The target is a Trm112 family protein from Micrococcales.

Target sequence: MSDDTTPGTPGPVTLDPWVREALRCPVTGATLVDGTAPDGSPELRSTDPEHPLAYPVRDGIPVLLEADARVLVQAP

Starting minibinder: SRMTVYNLRLMFRAVRGSRRLIRNLIRIIRRTIRYFRRRSGAAAYDELLEEADEIEEMPAEEQEEEIEELLDELEEVVA

Backbone model:
Amino acid sequence: MSDDTTPGTPGPVTLDPWVREALRCPVTGATLVDGTAPDGSPELRSTDPEHPLAYPVRDGIPVLLEADARVLVQAP
Amino acid sequence: SRMTVYNLRLMFRAVRGSRRLIRNLIRIIRRTIRYFRRRSGAAAYDELLEEADEIEEMPAEEQEEEIEELLDELEEVVA
């Protein structure tokens, strides 16, 4: 019995999945999840429902600064 | 602020070994230092920004070690 292990889990960010799981929202400390901006570019979204922010990913690196965050609109 | 430095260290560890991603990270570190400088006005950020500019111009082989020192210093200023 042999299993192939495929390197790298694909996502909108080039960083390894364990890195993405460890990154934190700089505003609230909440975890982040992968997302896609309206223009199709990758972003990381805060999981804090009281501060729904998205941070851009530029050239494979998340820009985790409040000044660069986009406010997410969450429909009920 | 402390979370911002934490994120920068984590990203640095993730991009070590890639010359392209290291250069991109340096630019994000510079953006971060400018952001903190605008908010606080502390003169220490001017010195950190000069160091980041010097690191950006270094050969790739030297940049990784200098980034770790830069992040250590940034953490002290932010604290």
């Amino acid at each position: 019995m042999s299993d192939d292990t495929t390197p790298g889990t694909p996502g909108p960010v080039t960083l390894d999945p364990w890195v993405r799981e460890a990154l934190r929202c700089p505003v609230t400390g909440a975890t982040l999840v992968d997302g896609t901006a309206p223009d199709g570019s990758p972003e990381l979204r805060s999981t804090d429902p009281e501060h729904p922010l998205a941070y851009p990913v530029r050239d494979g690196i998340p820009v985790l600064l409040e000044a660069d965050a986009r406010v997410l609109v969450q429909a009920p | 602020s402390r979370m911002t430095v934490y994120n920068l260290r984590l990203m640095f560890r993730a991009v070590r070994g890639s010359r392209r991603l290291i250069r991109n990270l340096i630019r994000i570190i510079r953006r971060t230092i400018r952001y903190f400088r605008r908010r606080s006005g502390a003169a220490a950020y001017d010195e950190l920004l000069e160091e980041a500019d010097e690191i950006e111009e270094m050969p790739a082989e030297e940049q990784e070690e200098e980034i770790e020192e830069l992040l250590d210093e940034l953490e002290e200023v932010v604290a």

All structures and binding outcomes here were computed, and none was measured experimentally.

## Mutant 1: positions 11 and 25

Binder Met11 went to Ala and Leu25 to His. Predicted binding was far down on the parent, meaning the best design so far, here the starting sequence. Met11, on helix 1, had rested against target Pro62, and Leu25, on helix 2, against neighbouring Ile61. The mutant could not be placed reliably, perhaps because both swaps reduced the hydrophobic cover on that target loop.

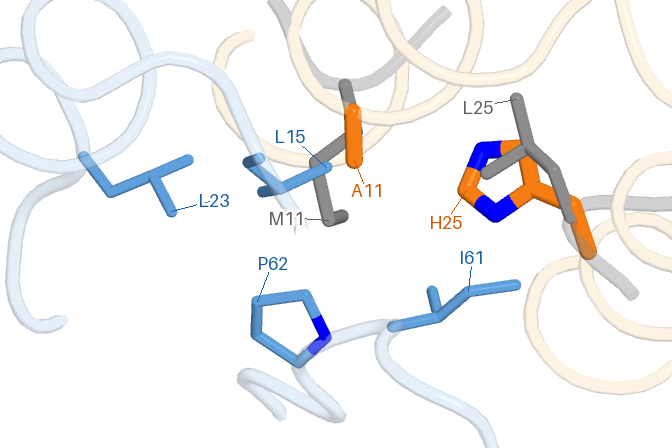
Met11 to Ala and Leu25 to His, with old side chains in gray, new ones in orange, and target Leu15, Leu23, Ile61 and Pro62 in blue. Dashes in these pictures mark polar contacts in a single prediction; a bond that most other predictions lack is treated as absent in the text.

## Mutant 2: positions 6 and 28

With Tyr6 to Leu and Ile28 to Phe, modelled binding strength seemed about level with the parent, which was kept. Leu6 gave up the tyrosine's packing and backbone hydrogen bond at target Ala22. The larger Phe28 reached beyond target Ile61 and Val63 to Leu64 and Leu65, so a gain on one helix may have offset a loss on the other.

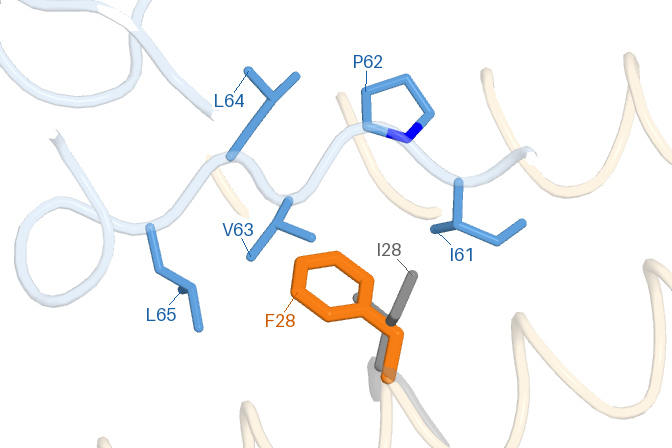
Ile28 to Phe beside target Ile61 through Leu65.

## Mutant 3: positions 7 and 10

The sequence containing Asn7 to Glu and Leu10 to Ala was predicted to bind far more loosely. Asn7 had hydrogen-bonded to the backbone of target Arg24 while lying against Leu23 and Leu64, and Leu10 had covered target Trp18, Val19, Ala22 and Leu23. No dependable complex emerged. Either a charge among leucines or the loss of nonpolar bulk could have been responsible.

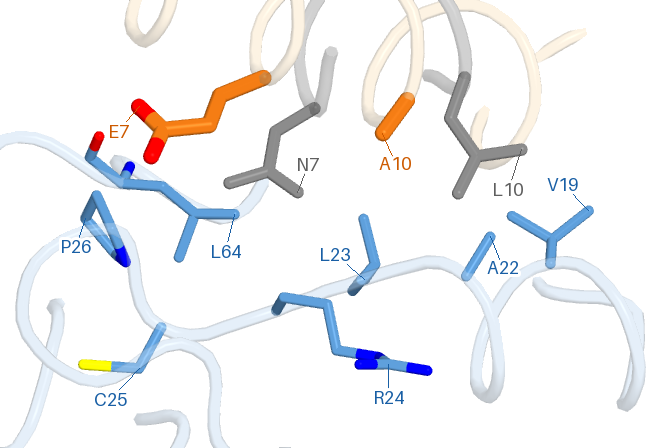
Asn7 to Glu and Leu10 to Ala, with target Val19, Ala22, Leu23, Arg24 and Leu64.

## Mutant 4: positions 10 and 28

For Leu10 to Trp with Ile28 to Leu, the computed call was roughly flat binding, and the parent stayed. Despite its size, Trp10 touched only target Val19 and Ala22, while Leu28 held target Val63 but let go of Ile61. Both sites apparently tolerated some change in hydrophobic shape.

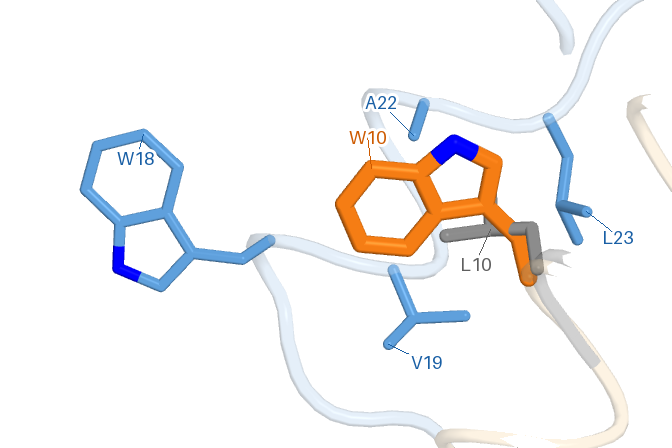
Leu10 to Trp, with target Trp18, Val19, Ala22 and Leu23.

## Mutant 5: positions 15 and 24

Predicted affinity with Val15 to Tyr and Asn24 to Arg was lower than the parent's. Tyr15 settled against target Leu15 and Ile61, where valine had hardly reached the target. Arg24 still lay against target Asp59 and Ile61, but lacked the asparagine's hydrogen bond to the Asp59 backbone. That loss may have outweighed the new packing.

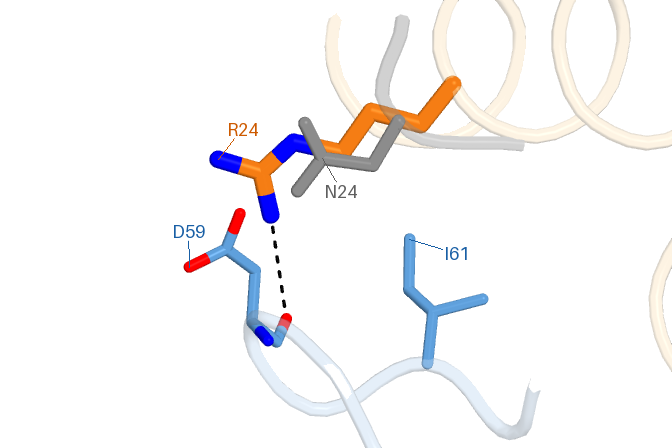
Binder Asn24 to Arg beside target Asp59 and Ile61.

## Mutant 6: positions 4 and 10

With Thr4 to Glu and Leu10 to Ile, the binder was predicted to hold the target more tightly, and it became the parent. Thr4 had only grazed the surface, whereas the longer Glu4 lay against target Pro26 and Leu65, presumably using its methylenes. Ile10 kept target Val19, Ala22 and Leu23 but left Trp18, and nearby binder Met11 picked up target Ile61. Either swap could have supplied the benefit.

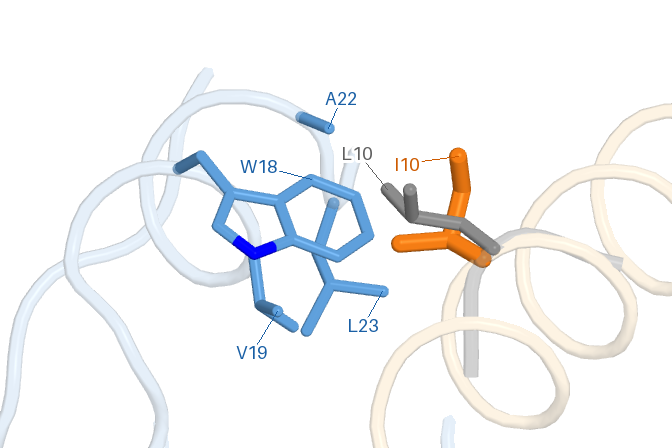
Leu10 to Ile, with target Trp18, Val19, Ala22 and Leu23.

## Mutant 7: positions 14 and 28

The call for Ala14 to Val with Ile28 to Pro was that expected binding went down. Val14 still met target Val19 and Pro28 still met target Ile61, although binder Ile10 slipped off Val19. Proline lacks the amide hydrogen that a helix relies on, so strain in helix 2 was a plausible cause.

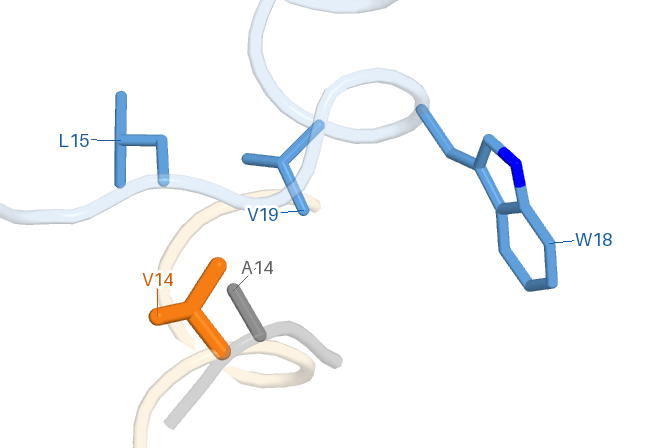
Ala14 to Val near target Leu15, Trp18 and Val19.

## Mutant 8: positions 3 and 14

Computed binding strength for Met3 to His with Ala14 to Arg was higher than the parent's, and both swaps were carried forward. Alanine had reached only target Val19. Arg14 also stretched across Val13, Asp16 and Trp18, forming a salt bridge with Asp16, and its aliphatic stem and charged tip seemed suited to this greasy patch with an acidic edge. His3 kept target Arg24 but released Pro26, whose backbone gained a hydrogen bond from binder Ser1. Both regions may have contributed.

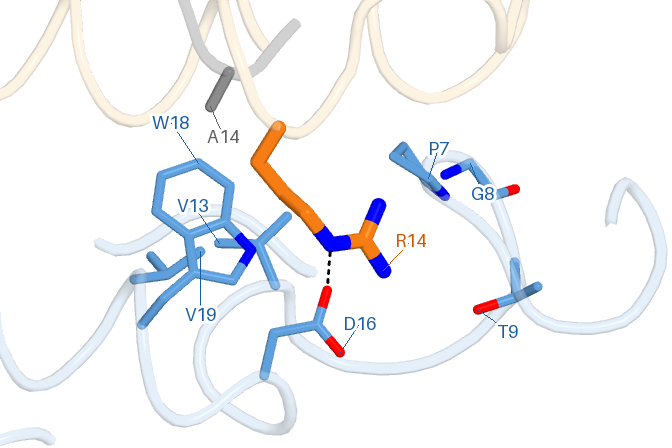
Ala14 to Arg, with target Val13, Asp16, Trp18 and Val19.

## Mutant 9: positions 3 and 21

Taking His3 back to Met, along with Leu21 to His, gave looser predicted binding. Met3 regained target Pro26, but the hydrogen bond from binder Ser1 disappeared, suggesting that it depended on the residue at position 3. On helix 2, His21 traded target Gly8 for Pro10 and Val13. Binder Met11 also lost target Ile61, so the reversion could not take all the blame with any certainty.

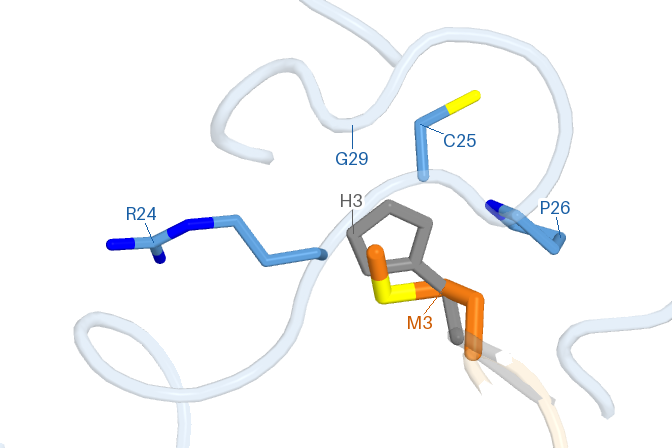
His3 to Met beside target Arg24, Cys25, Pro26 and Gly29.

## Mutant 10: positions 25 and 38

For Leu25 to Lys with Arg38 to Val, modelled binding was sharply down. Leu25 had merely brushed target Ile61, as had Arg38 target Ala67, so those contacts hardly explained why the mutant found no convincing placement. As with histidine earlier, a polar residue at position 25 may have disturbed the binder's own packing.

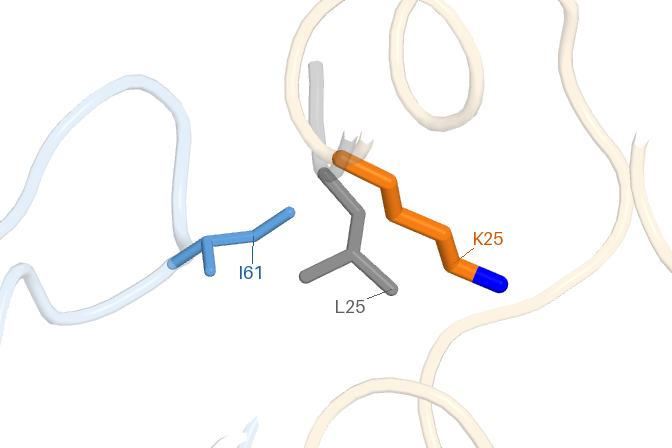
Leu25 to Lys near target Ile61.

## Mutant 11: positions 21 and 24

With Leu21 to Phe and Asn24 to Ser, predicted affinity fell below the parent's. Phe21 left target Gly8 for Gly11, Pro12 and Ile61. The shorter Ser24 scarcely reached target Asp59 and made no bond to its backbone. This echoed the arginine swap and pointed to a role for the asparagine's amide, though neither replacement was tested alone.

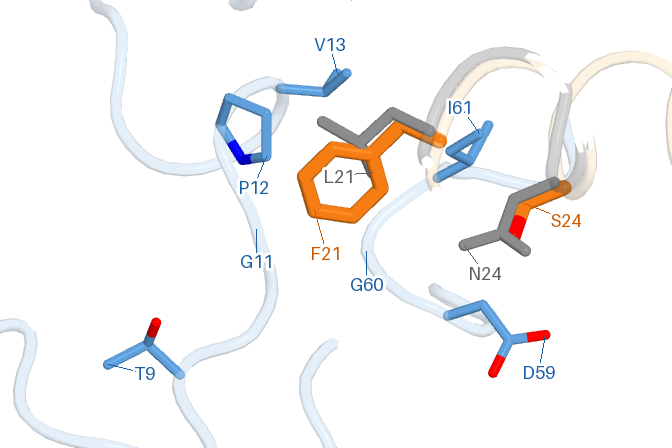
Leu21 to Phe and Asn24 to Ser, with target Gly11, Pro12, Asp59 and Ile61.

## Mutant 12: positions 7 and 14

The sequence carrying Asn7 to Phe and Arg14 to Asn was expected to bind much more weakly. Its position on the target was too uncertain to read contacts from. A phenyl ring could not have replaced the hydrogen bond to the target's Arg24 backbone, nor a neutral Asn14 the salt bridge to target Asp16, so both polar anchors were probably lost.

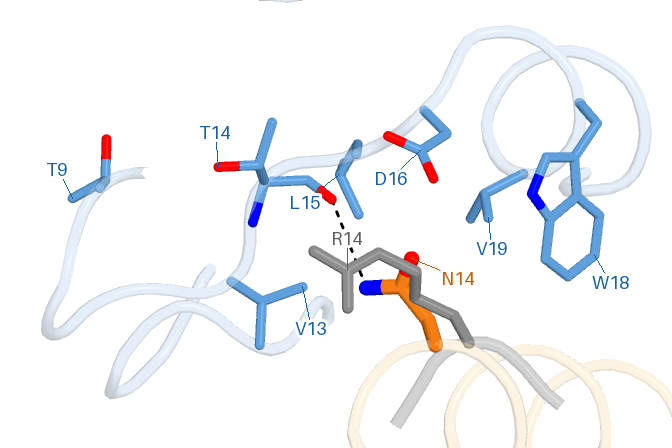
Arg14 to Asn, with target Val13, Asp16, Trp18 and Val19.

## Mutant 13: positions 7 and 13

The prediction for Asn7 to Arg with Arg13 to Met was a steep drop in binding. In the parent, Arg13 had leaned on target Trp18, and Asn7 had sat against target Leu23 and Leu64. The mutant gave no trustworthy arrangement. Arginine can donate hydrogen bonds, but was perhaps too long and too charged for the asparagine's niche.

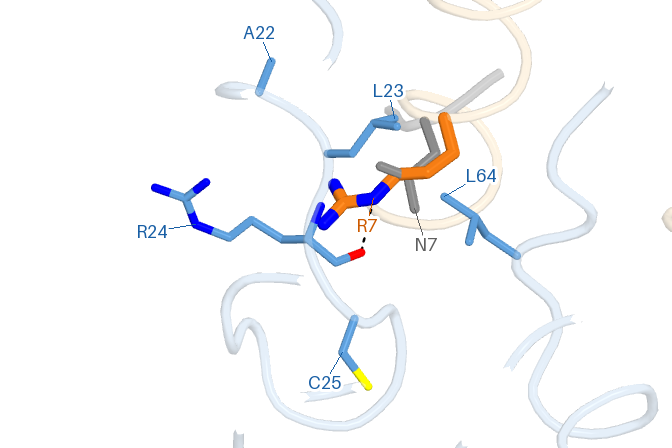
Asn7 to Arg, with target Leu23, Arg24 and Leu64.

## Mutant 14: positions 11 and 28

Modelled binding strength with Met11 to Leu and Ile28 to Thr rose above the parent's, and this mutant took its place. Leu11 kept target Pro62 and exchanged Ile61 for Leu23, so its branched side chain may have fitted better between the two target loops. The smaller, more polar Thr28 still touched target Ile61, and binder Leu21 gained target Val13. The swaps' separate shares were unresolved.

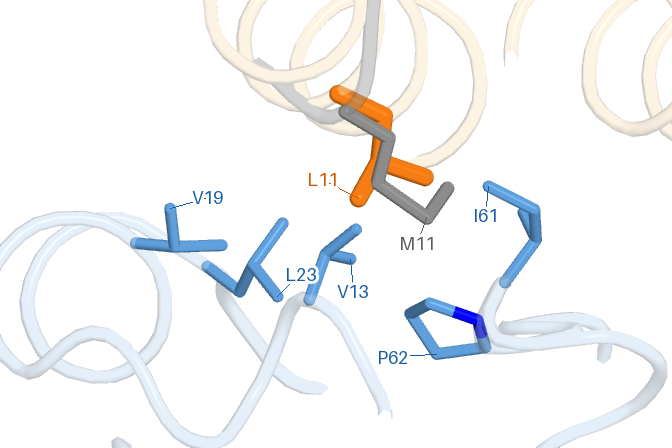
Met11 to Leu, with target Leu23, Ile61 and Pro62.

## Mutant 15: positions 11 and 35

With Leu11 to Lys and Tyr35 to His, the binder was computed to hold far more loosely. It had no well-defined docking, but lysine would have brought a charge against nonpolar target Leu23 and Pro62. On helix 2, histidine would have offered a smaller, more polar ring where Tyr35 had covered target Leu65 and Ala67.

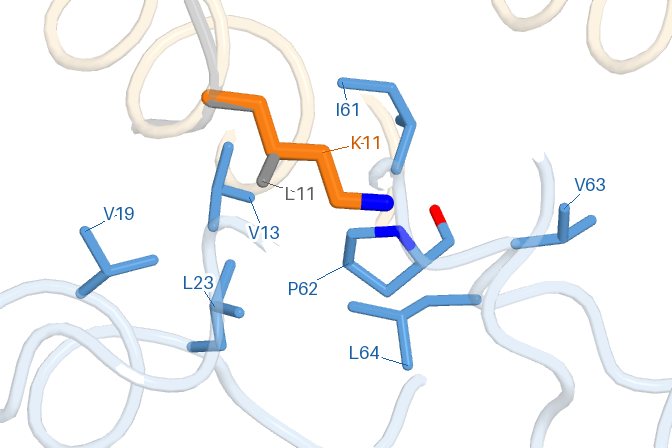
Leu11 to Lys, superimposed on the parent's pose, with target Leu23, Ile61 and Pro62.

## Mutant 16: positions 7 and 15

For Asn7 to Phe with Val15 to Arg, the call was a large fall in predicted binding. Val15 had only skimmed target Val13 and Ile61, whereas Asn7 had bonded to the target's Arg24 backbone. Like every earlier mutant lacking Asn7, this one could not be docked with confidence. That pattern implicated the asparagine, although a second swap was always present.

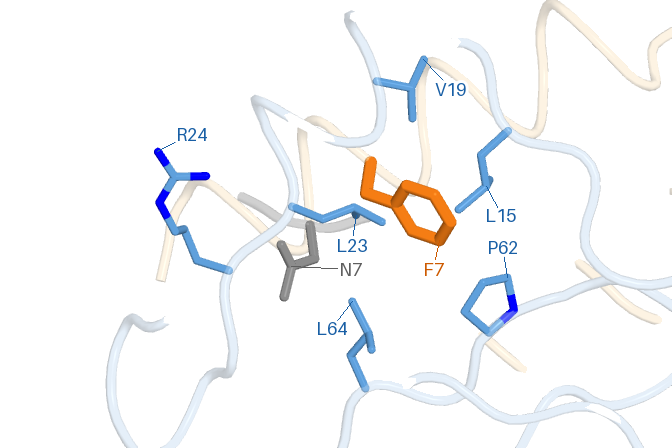
Asn7 to Phe, with target Leu23, Arg24, Pro62 and Leu64.

## Mutant 17: positions 4 and 35

Expected affinity for Glu4 to Trp with Tyr35 to Trp was far lower than the parent's. Both larger side chains engaged less of the target: Trp4 kept Pro26 but lost Leu65, and Trp35 kept Leu65 but lost Ala67. The rigid indoles may have been hard to accommodate around the same target leucine.

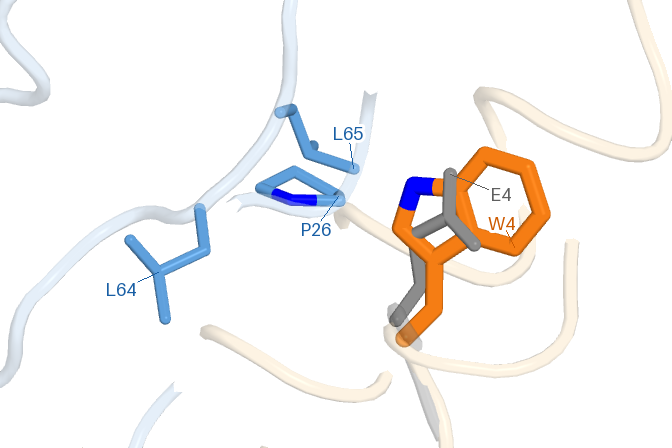
Glu4 to Trp near target Pro26, Leu64 and Leu65.

## Mutant 18: positions 10 and 28

The sequence returning Ile10 to Leu and Thr28 to Ile was predicted to bind much more loosely. Position 10 still met target Ala22 and Leu23, and position 28 still met Ile61. Elsewhere, binder Arg31 gained target Leu65 and binder Leu21 lost target Val13. These modest shifts did not explain so large a drop.

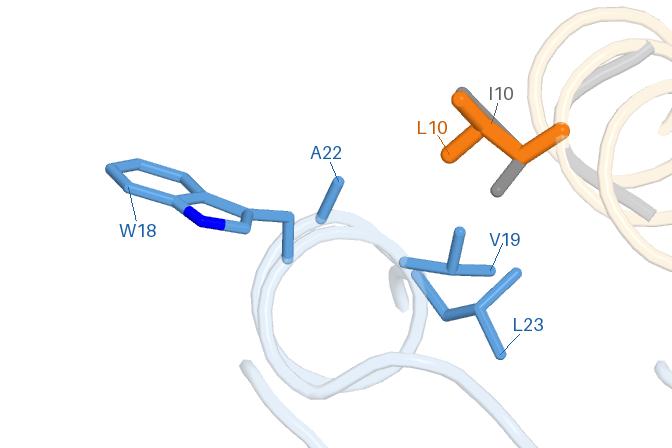
Ile10 to Leu, with target Trp18, Val19, Ala22 and Leu23.

## What the target wants

The best design was mutant 14, with a confidently modelled interface and far better predicted binding than the start. It carried Met3 to His, Thr4 to Glu, Leu10 to Ile, Met11 to Leu, Ala14 to Arg and Ile28 to Thr.

Final sequence: SRHEVYNLRILFRRVRGSRRLIRNLIRTIRRTIRYFRRRSGAAAYDELLEEADEIEEMPAEEQEEEIEELLDELEEVVA

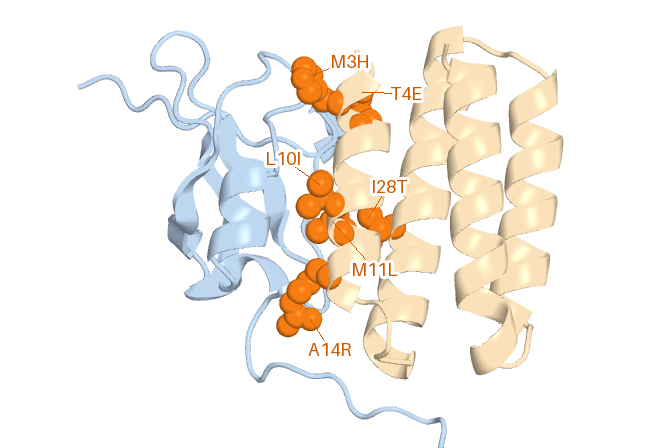
The final complex, with the target in pale blue, the binder in pale orange and side chains that differ from the start as orange spheres.

Because swaps came in pairs, preferences at single positions remained inferences. On helix 1, the predictions favored a small neutral amide, Asn7, bonded to the target's Arg24 backbone, with branched hydrophobic Ile10 and Leu11 over target Ala22, Leu23 and Pro62. To one side they favored long, basic Arg14 reaching target Asp16, and to the other His3 on target Arg24 and Glu4 on target Pro26 and Leu65.

On helix 2, they favored Asn24 bonded to the target's Asp59 backbone, a nonpolar Leu25, compact Thr28 on target Ile61, and Tyr35 over target Leu65 and Ala67. They disfavored designs that replaced Asn7 or Asn24, put alanine or lysine at 11 or a polar residue at 25, shrank position 10 to alanine, placed proline at 28, or set tryptophans at both 4 and 35.